# Mutational trials of a minibinder against signal peptidase I

The target is signal peptidase I from the SAR202 cluster.

Target sequence: MGYWMRVRNRSMEPTLSHNDMIFAKKWEPDDILMRDEIVVLRLSDEFGGLSVKRVVALPGDHVNVESGTVRLNGQPLDDKYLSGLPKTRGLERLDCIVPVSHTFVLGDYRNYHHTIDSRKYGPIAFSKITGIVILRLWPFKIWRKHR

Starting binder sequence: MTERERKLADVEKHGREFDARMKAFMKAAGNLSPGERARQVAEMQKDFEELREVVREAFGLDN

Computed backbone of the complex, before any changes:
């Protein structure tokens, strides 16, 4: 099952722009989350309720952020979506292990000063996930799932 | 080819068809008569309805 929605902020630029129409597969408890997927989240502090973020880290991963450099399991994060973009803003330091049933998420627009993602909340519980983004209507794009 | 793969290919095909028609419309819109513009908008709506149906077949819709 899935649903259509509009993207409501700029946190996923350039991947998704404000007012993009997207289709998301509804999140089910036995779904497998993959790194680099784009998820729809219900975060309590955002106006409108739903936000769209990228999965950076999965349960058991070590995430370290210093001076805008995000490291996943000791390696600098090579964001093919962010080539040539500014460093991550909003946190000077973070060091965490992602708990079971949690994910660490970031907006693709890494220096967007209105960002509300794992920089504010730390790892996000899977119970906050409502969907996995499958496609954008215009310009058309489909994100393949591994399964 | 599995049924799932066929359904995803249908989604991609119809999505690209919609994208192409929208792009052509946006390029031409300022030069269209009101009647031609209305006709092309109707074609895009039809393409979108077809895309929605193949998306529903591949993934379902929540109520």
């Amino acid at each position: 099952m899935g649903y259509w929605m509009r993207v409501r902020n700029r946190s996923m630029e350039p991947t998704l722009s404000h007012n993009d129409m997207i289709f998301a597969k509804k999140w089910e408890p036995d779904d497998i989350l993959m790194r680099d997927e784009i998820v729809v989240l219900r975060l309590s502090d955002e106006f409108g309720g739903l936000s769209v973020k990228r999965v950076v880290a999965l349960p058991g991963d070590h995430v370290n952020v210093e001076s805008g450099t995000v490291r996943l399991n000791g390696q600098p994060l090579d964001d093919k979506y962010l080539s040539g973009l500014p460093k991550t803003r909003g946190l000077e330091r973070l060091d965490c292990i992602v708990p079971v049933s949690h994910t660490f998420v970031l907006g693709d627009y890494r220096n967007y000063h209105h960002t509300i993602d794992s920089r504010k909340y730390g790892p996000i519980a899977f119970s906050k996930i409502t969907g996995i983004v499958i496609l954008r209507l215009w310009p058309f794009k489909i994100w393949r799932k591994h399964r | 080819m599995t049924e799932r793969e066929r359904k995803l290919a249908d989604v991609e095909k119809h999505g690209r068809e919609f994208d192409a028609r929208m792009k052509a419309f946006m390029k031409a819109a300022g030069n269209l008569s009101p009647g031609e513009r209305a006709r092309q908008v109707a074609e895009m709506q039809k393409d979108f309805e077809e895309l929605r149906e193949v998306v529903r077949e591949a993934f379902g819709l929540d109520n």

All structures and outcomes described here are computational predictions, and none has been tested experimentally.

## 1. K23T

Binder K23, in helix 1, only grazes target W138. Threonine here is predicted to boost binding greatly, and the variant becomes the current lead. T23 hydrogen-bonds to W138, and binder D19, M26 and F48 gain packing against target P139, W138 and W4, respectively. The short hydroxyl side chain probably gives the indole a polar partner while letting neighbouring residues settle closer.

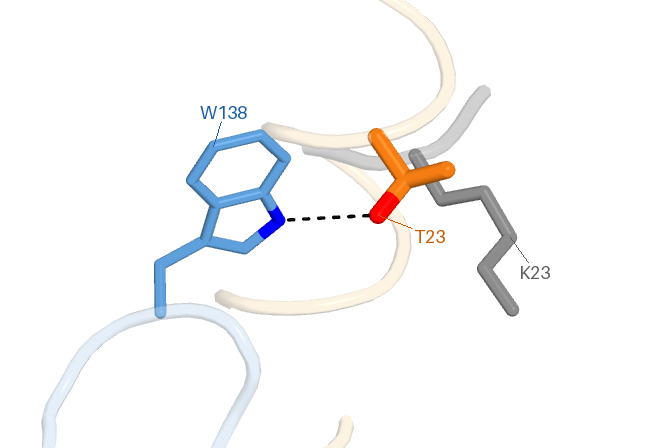
K23T beside target W138, with the old side chain gray, the new one orange and the target blue. Dashes in these pictures mark polar contacts in a single prediction; some don't hold up in repeat predictions, and the text doesn't count them.

## 2. L8A+F18D+G60L+D62E

In helix 1, L8 has no persistent contact and F18 rests on target L137; loop residues G60 and D62 skim the target's N-terminus. Predicted affinity falls sharply, and no reliable binding mode emerges. Placing a carboxylate against leucine is a plausible cause, although the mutations cannot be separated.

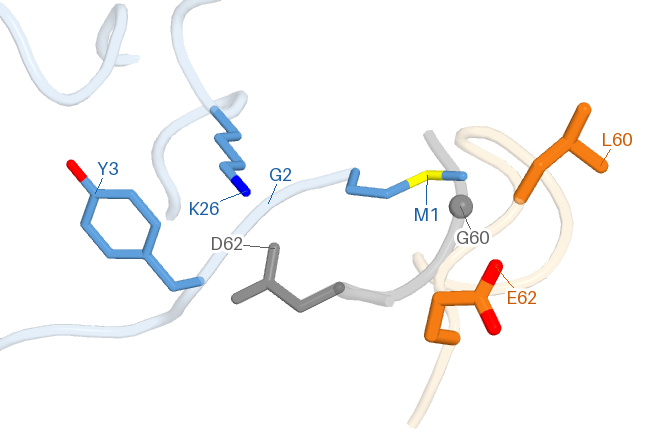
D62E and G60L, overlaid on the earlier pose, with target M1, G2, Y3 and K26.

## 3. D19A+F48T

Binder D19, in helix 1, lies against target W138, P139 and F140, hydrogen-bonding to W138 and the F140 backbone. F48, in helix 2, contacts target W4 and L137. The variant is a far poorer predicted binder and cannot be placed with confidence. Alanine cannot supply aspartate's side-chain hydrogen bonds and threonine offers less nonpolar surface, so either loss may contribute.

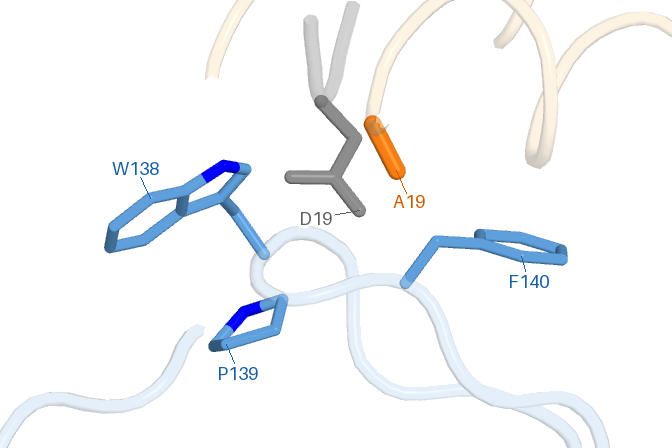
D19A with target W138, P139 and F140.

## 4. E17Q+F59Y

E17, in helix 1, has no lasting contact. F59, in helix 2, meets target F23 and I134 and pairs its backbone with that of target M1. Predicted affinity rises, and both mutations are carried forward. Y59 keeps these contacts and adds packing and a hydrogen bond at target R147, whose backbone also bonds to binder R4. Q17 remains uninvolved, so tyrosine, which adds a hydroxyl while preserving the ring, is the likelier contributor.

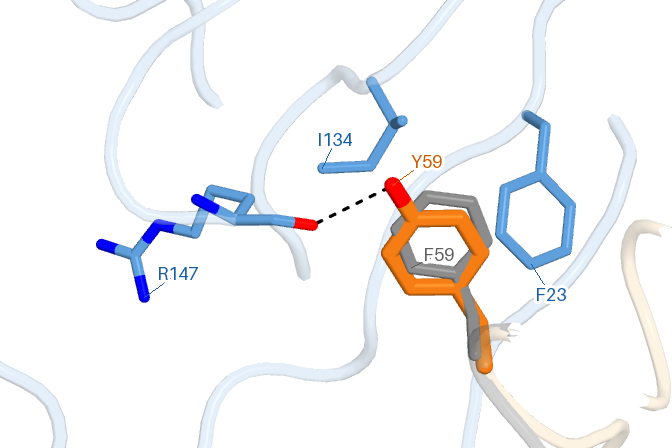
F59Y with target F23, I134 and R147.

## 5. F48Q+L51M

Both helix 2 residues lie against target W4, and F48 also reaches target L137. The pair is predicted to diminish binding. Q48 retains only L137, while M51 shifts to target L135 and F140. Neither now covers W4, and the new contacts apparently do not compensate.

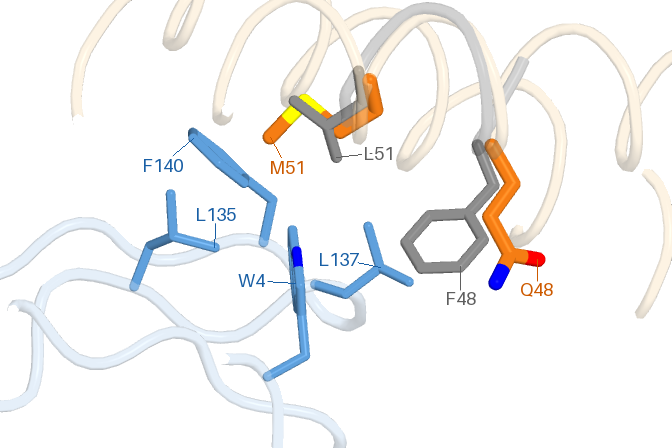
L51M and F48Q with target W4, L135, L137 and F140.

## 6. L8K+M22V+L51V+V55F

In helix 1, L8 brushes target R147 and M22 contacts target W138. In helix 2, L51 and V55 share target W4, with V55 also meeting target F23. Predicted affinity drops steeply, leaving the pose uncertain. Phenylalanine may crowd a site suited to valine, while the shorter residues at 22 and 51 may leave gaps.

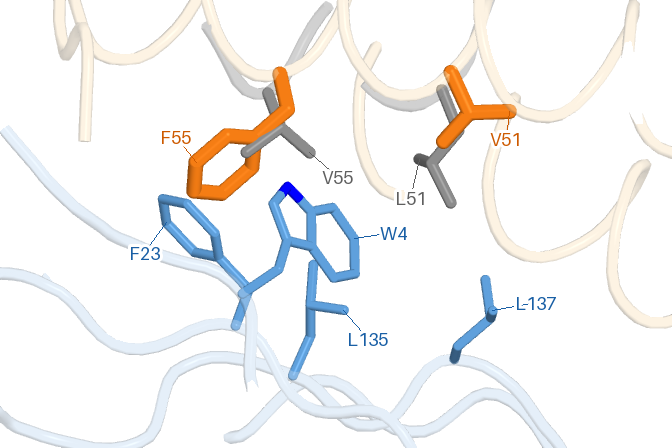
V55F and L51V, overlaid on the earlier pose, with target W4, F23, L135 and L137.

## 7. R16D+D19N+T23K+Y59F

Binder R16, D19 and T23 together engage target W138 and F140, while Y59 contacts target M1, F23, I134 and R147. This is a much poorer predicted binder, without a dependable pose. It reverses the favorable mutation of trial 1, removes the tyrosine hydroxyl and alters two charges beside F140, so several causes are plausible.

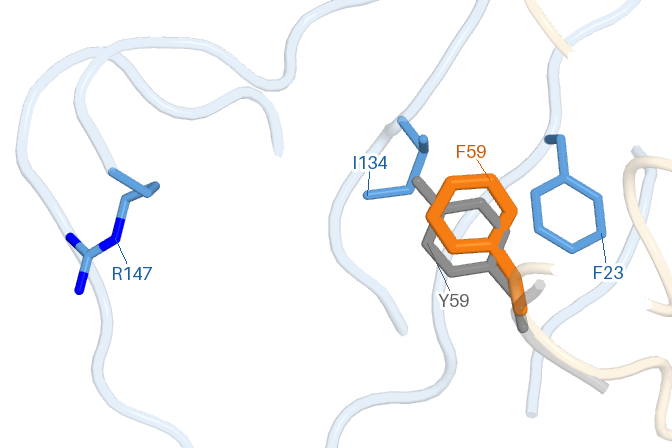
Y59F with target F23, I134 and R147.

## 8. E12Q+D19E+L51V+Y59F

E12, in helix 1, forms a salt bridge with target R144. Binder D19 bonds to target W138 and F140, L51 contacts target W4, and Y59 reaches target R147. The combination is predicted to diminish binding severely. Q12 trades the salt bridge for packing against target I142, and V51 still meets W4. E19 keeps the F140 bond but loses the one to W138, perhaps because it is too long. Both hydrogen bonds to R147 also vanish, so the losses may be cumulative.

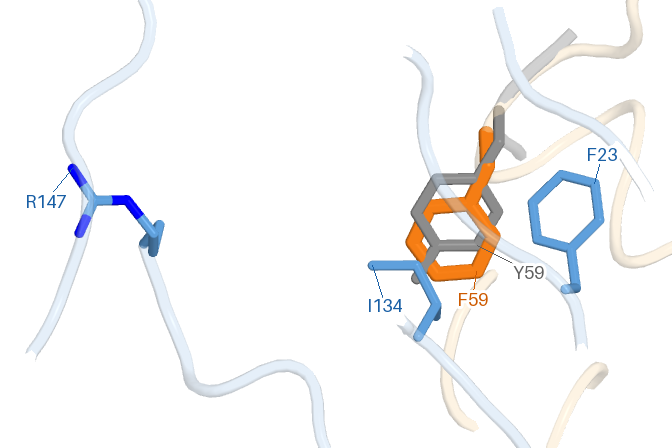
Y59F near target F23, I134 and R147.

## 9. R4Y+M26I

In helix 1, R4 bonds to the backbone of target R147 and M26 rests on target W138. Predicted affinity is essentially unchanged, and the current lead stays. Y4 bonds instead to the backbone of target H146 and lies against H146 and R147, while I26 still contacts W138. Comparable interactions seem to replace the old ones.

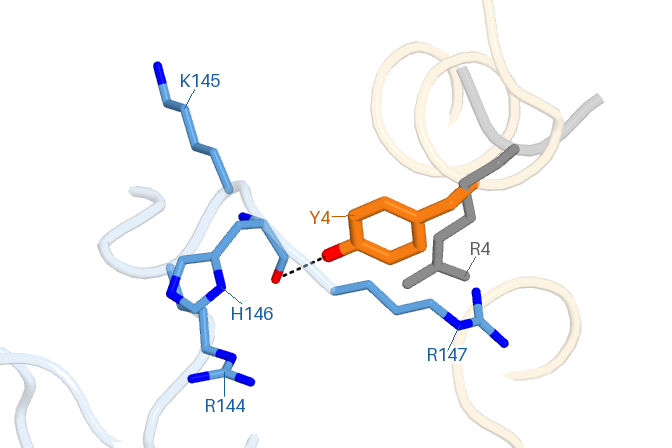
R4Y with target R144, K145, H146 and R147.

## 10. M22R

Binder M22 lies against target W138. With this mutation alone, predicted affinity falls sharply. R22 still contacts W138, but binder M26 no longer does, suggesting that the broad guanidinium group disturbs packing around the indole.

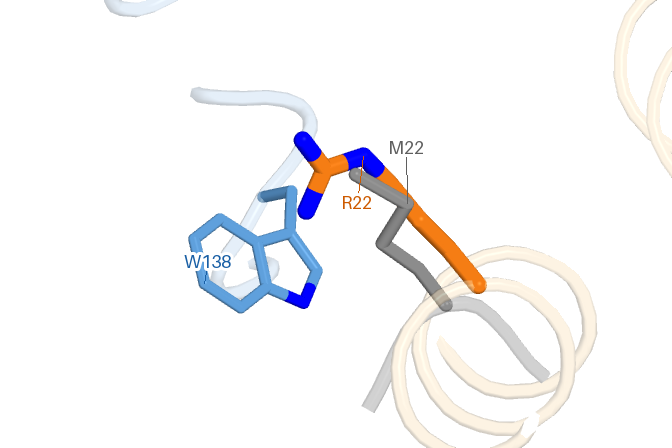
M22R with target W138.

## 11. V11I+E12I+F18Y+M22K

Along helix 1, V11 grazes target L135, F140 and I142, while E12, F18 and M22 engage target R144, L137 and W138, respectively. The variant is a better predicted binder and becomes the current lead. I12 gives up the salt bridge to sit against I142, and I11, Y18 and K22 keep their predecessors' contacts. Binder L8 gains packing with R144, while R4 loses its bond to target R147.

Added nonpolar contact may explain the gain, but no mutation is isolated. Lysine's acceptance at 22 suggests that arginine's penalty reflects shape or context more than charge alone.

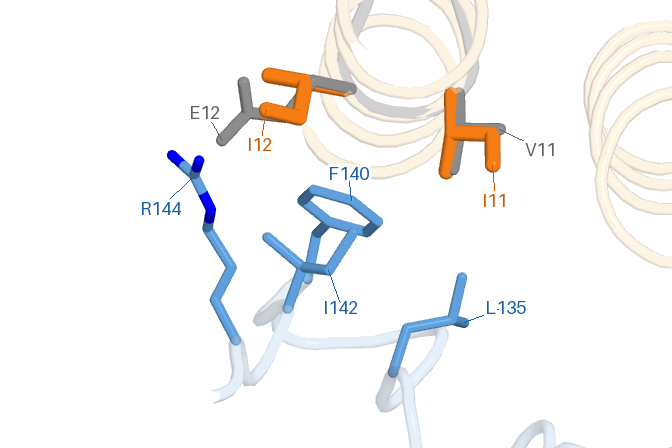
E12I and V11I with target L135, F140, I142 and R144.

## 12. R4E

Binder R4 now has no stable partner on the target. Reversing its charge leaves predicted binding about level, and the mutation is not kept. E4 likewise makes no lasting contact, which probably explains the tolerance.

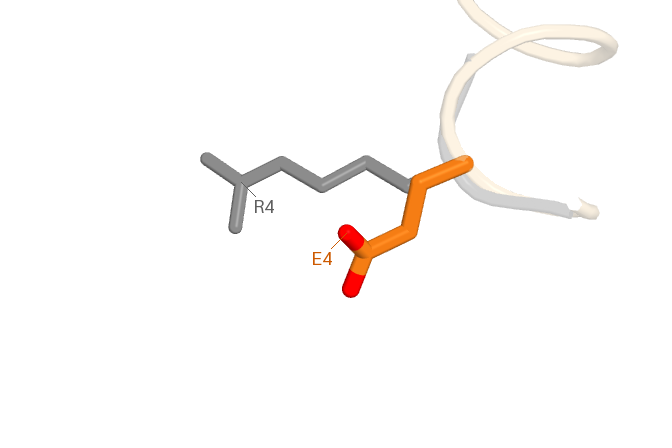
R4E, with no target residue near enough to draw.

## 13. R16K+T23A+V55I+L61N

Binder R16 skims target F140, T23 bonds to target W138, V55 contacts target W4 and F23, and loop residue L61 also covers F23. These mutations are predicted to diminish binding greatly. K16 stays marginal and I55 adds target L135, but A23 touches W138 without bonding and N61 makes only glancing contacts. Binder D19 loses its bond to W138, and L8 and M26 lose their packing. A loosened hold on W138 and F23 is the likely cause.

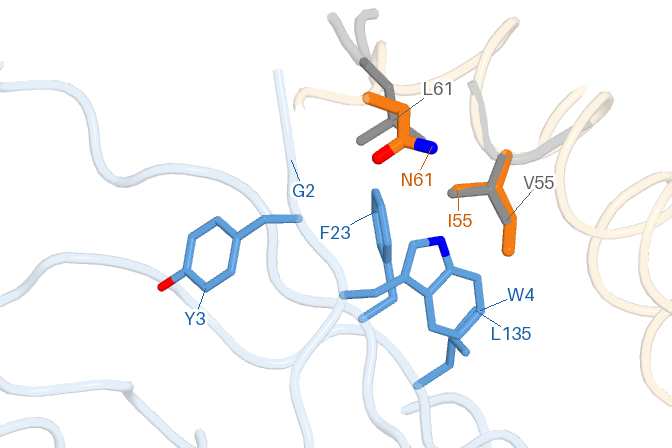
L61N and V55I with target G2, Y3, W4, F23 and L135.

## 14. Y18K

Binder Y18 rests on target L137. Lysine here makes a far poorer predicted binder. K18 keeps that contact and bonds to the L137 backbone, and other contacts appear, including a salt bridge from binder D62 to target K26. However, binder D19 and T23 both lose their bonds to target W138, and F48 leaves target W4. The aromatic ring probably helps seat both helices, a role the added contacts do not replace.

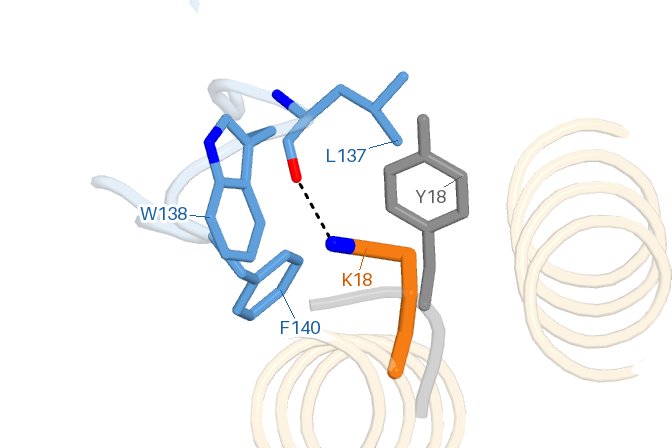
Y18K with target L137, W138 and F140.

## 15. L8A+D19F

Binder L8 lies along target R144, and D19 bonds to target W138 and F140. Predicted affinity falls steeply, with no trustworthy placement. Phenylalanine is bulky and cannot reproduce those hydrogen bonds, making it the stronger suspect, although shortening L8 may also cost packing.

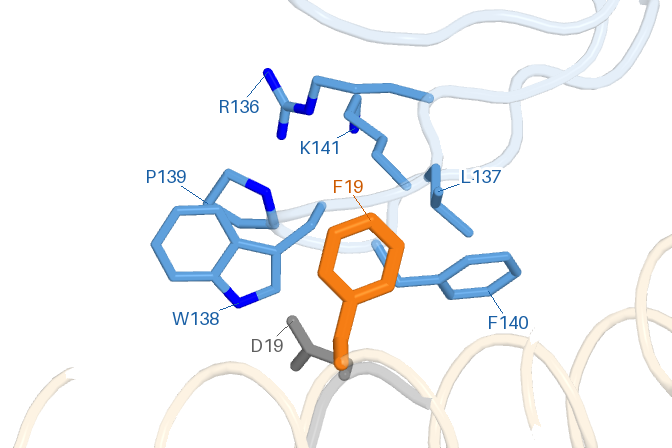
D19F, overlaid on the earlier pose, with target residues R136 through K141.

## 16. M26F+F48L+L51K+L61P

Binder M26 contacts target W138, F48 and L51 share target W4, and L61 covers target F23. The result is a much poorer predicted binder whose position is unresolved. A charge beside W4, reshaped hydrophobic contacts and a proline-constrained loop could each contribute.

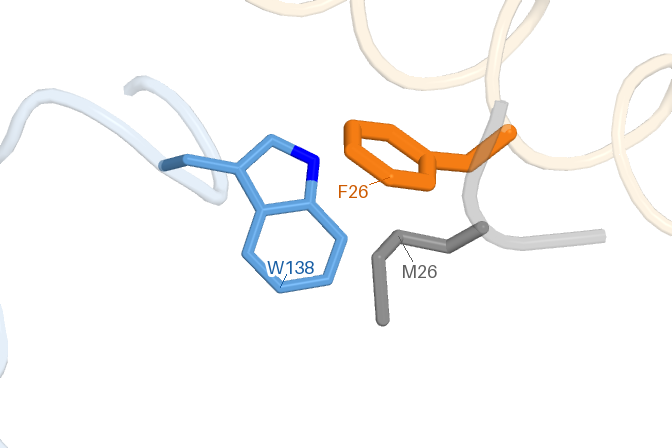
M26F, overlaid on the earlier pose, with target W138.

## 17. L8M+I11L+D19N+T23Y

Binder L8 meets target R144, I11 is peripheral, and D19 and T23 both bond to target W138. The set is predicted to diminish binding severely and yields no convincing complex. Neutralizing D19 and replacing threonine with a large ring probably disrupt the bonds to W138, though neither is tested alone.

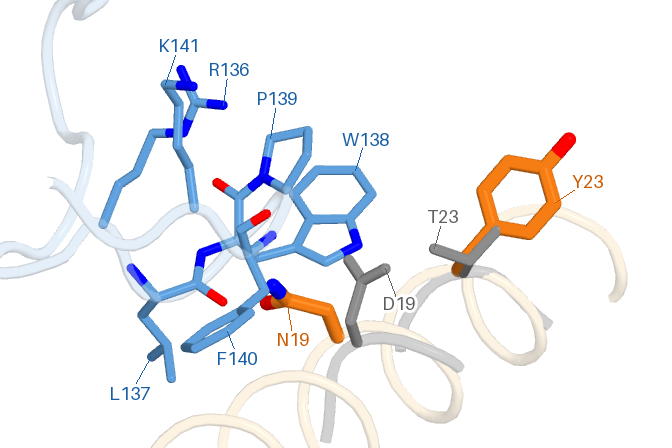
D19N and T23Y, overlaid on the earlier pose, with target residues R136 through K141.

## 18. M26L+E50A

Binder M26 lies against target W138, whereas E50, in helix 2, has no persistent contact. Predicted affinity holds roughly steady, and the current lead is retained. L26 preserves the packing and A50 stays uninvolved, consistent with a conservative exchange. Binder R4 regains its bond to target R147 and D19 meets target P139, without evident benefit.

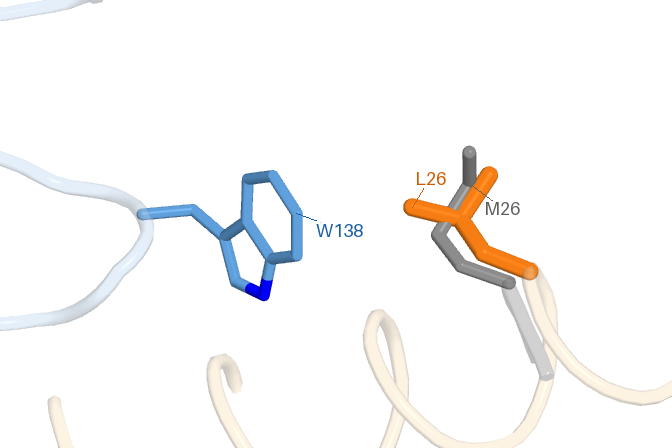
M26L with target W138.

## Final design and target preferences

The best design comes from trial 11 and carries V11I+E12I+E17Q+F18Y+M22K+K23T+F59Y. It is a far better predicted binder than the start, with a confidently modelled interface.

Final binder sequence: MTERERKLADIIKHGRQYDARKTAFMKAAGNLSPGERARQVAEMQKDFEELREVVREAYGLDN

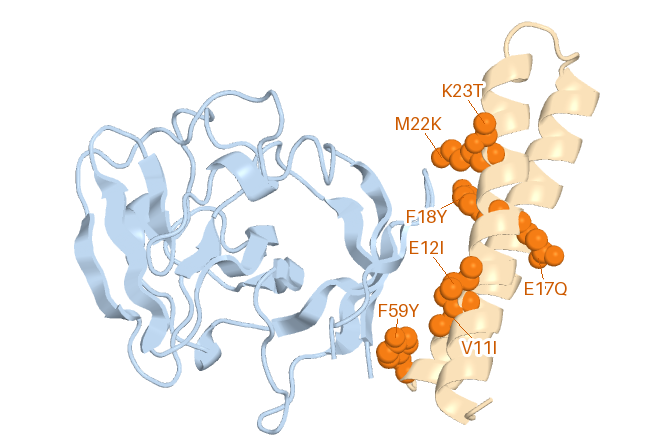
The final complex, with the target pale blue, the binder pale orange and side chains that differ from the start as orange spheres.

The predictions favor a binder that holds two largely hydrophobic patches. At the target's L137–F140 loop, helix 1 does best with short hydrogen-bonding residues, D19 and T23, and an aromatic ring at 18. Methionine or, in the final context, lysine at 22 flanks target W138, together with methionine, leucine or isoleucine at 26. Binder L8 and I12 extend the packing to target R144 and I142.

Around target W4 and F23, the predictions favor nonpolar binder residues F48, L51, V55 and L61, supported by R52 against W4. An aromatic residue suits position 59, where the final tyrosine contacts target F23, K25 and I134 and pairs with the backbone of target M1.

Binder positions 4, 17 and 50 appear permissive. Single mutations argue against lysine at 18 or 23 and arginine at 22. Combined mutations argue, less directly, against replacing D19, placing large rings at 23 or 55, or putting polar residues at 48, 51 or 61. Above all, the predictions favor preserving the hydrogen bonds to target W138 and the cover over target W4 ahead of adding peripheral contacts.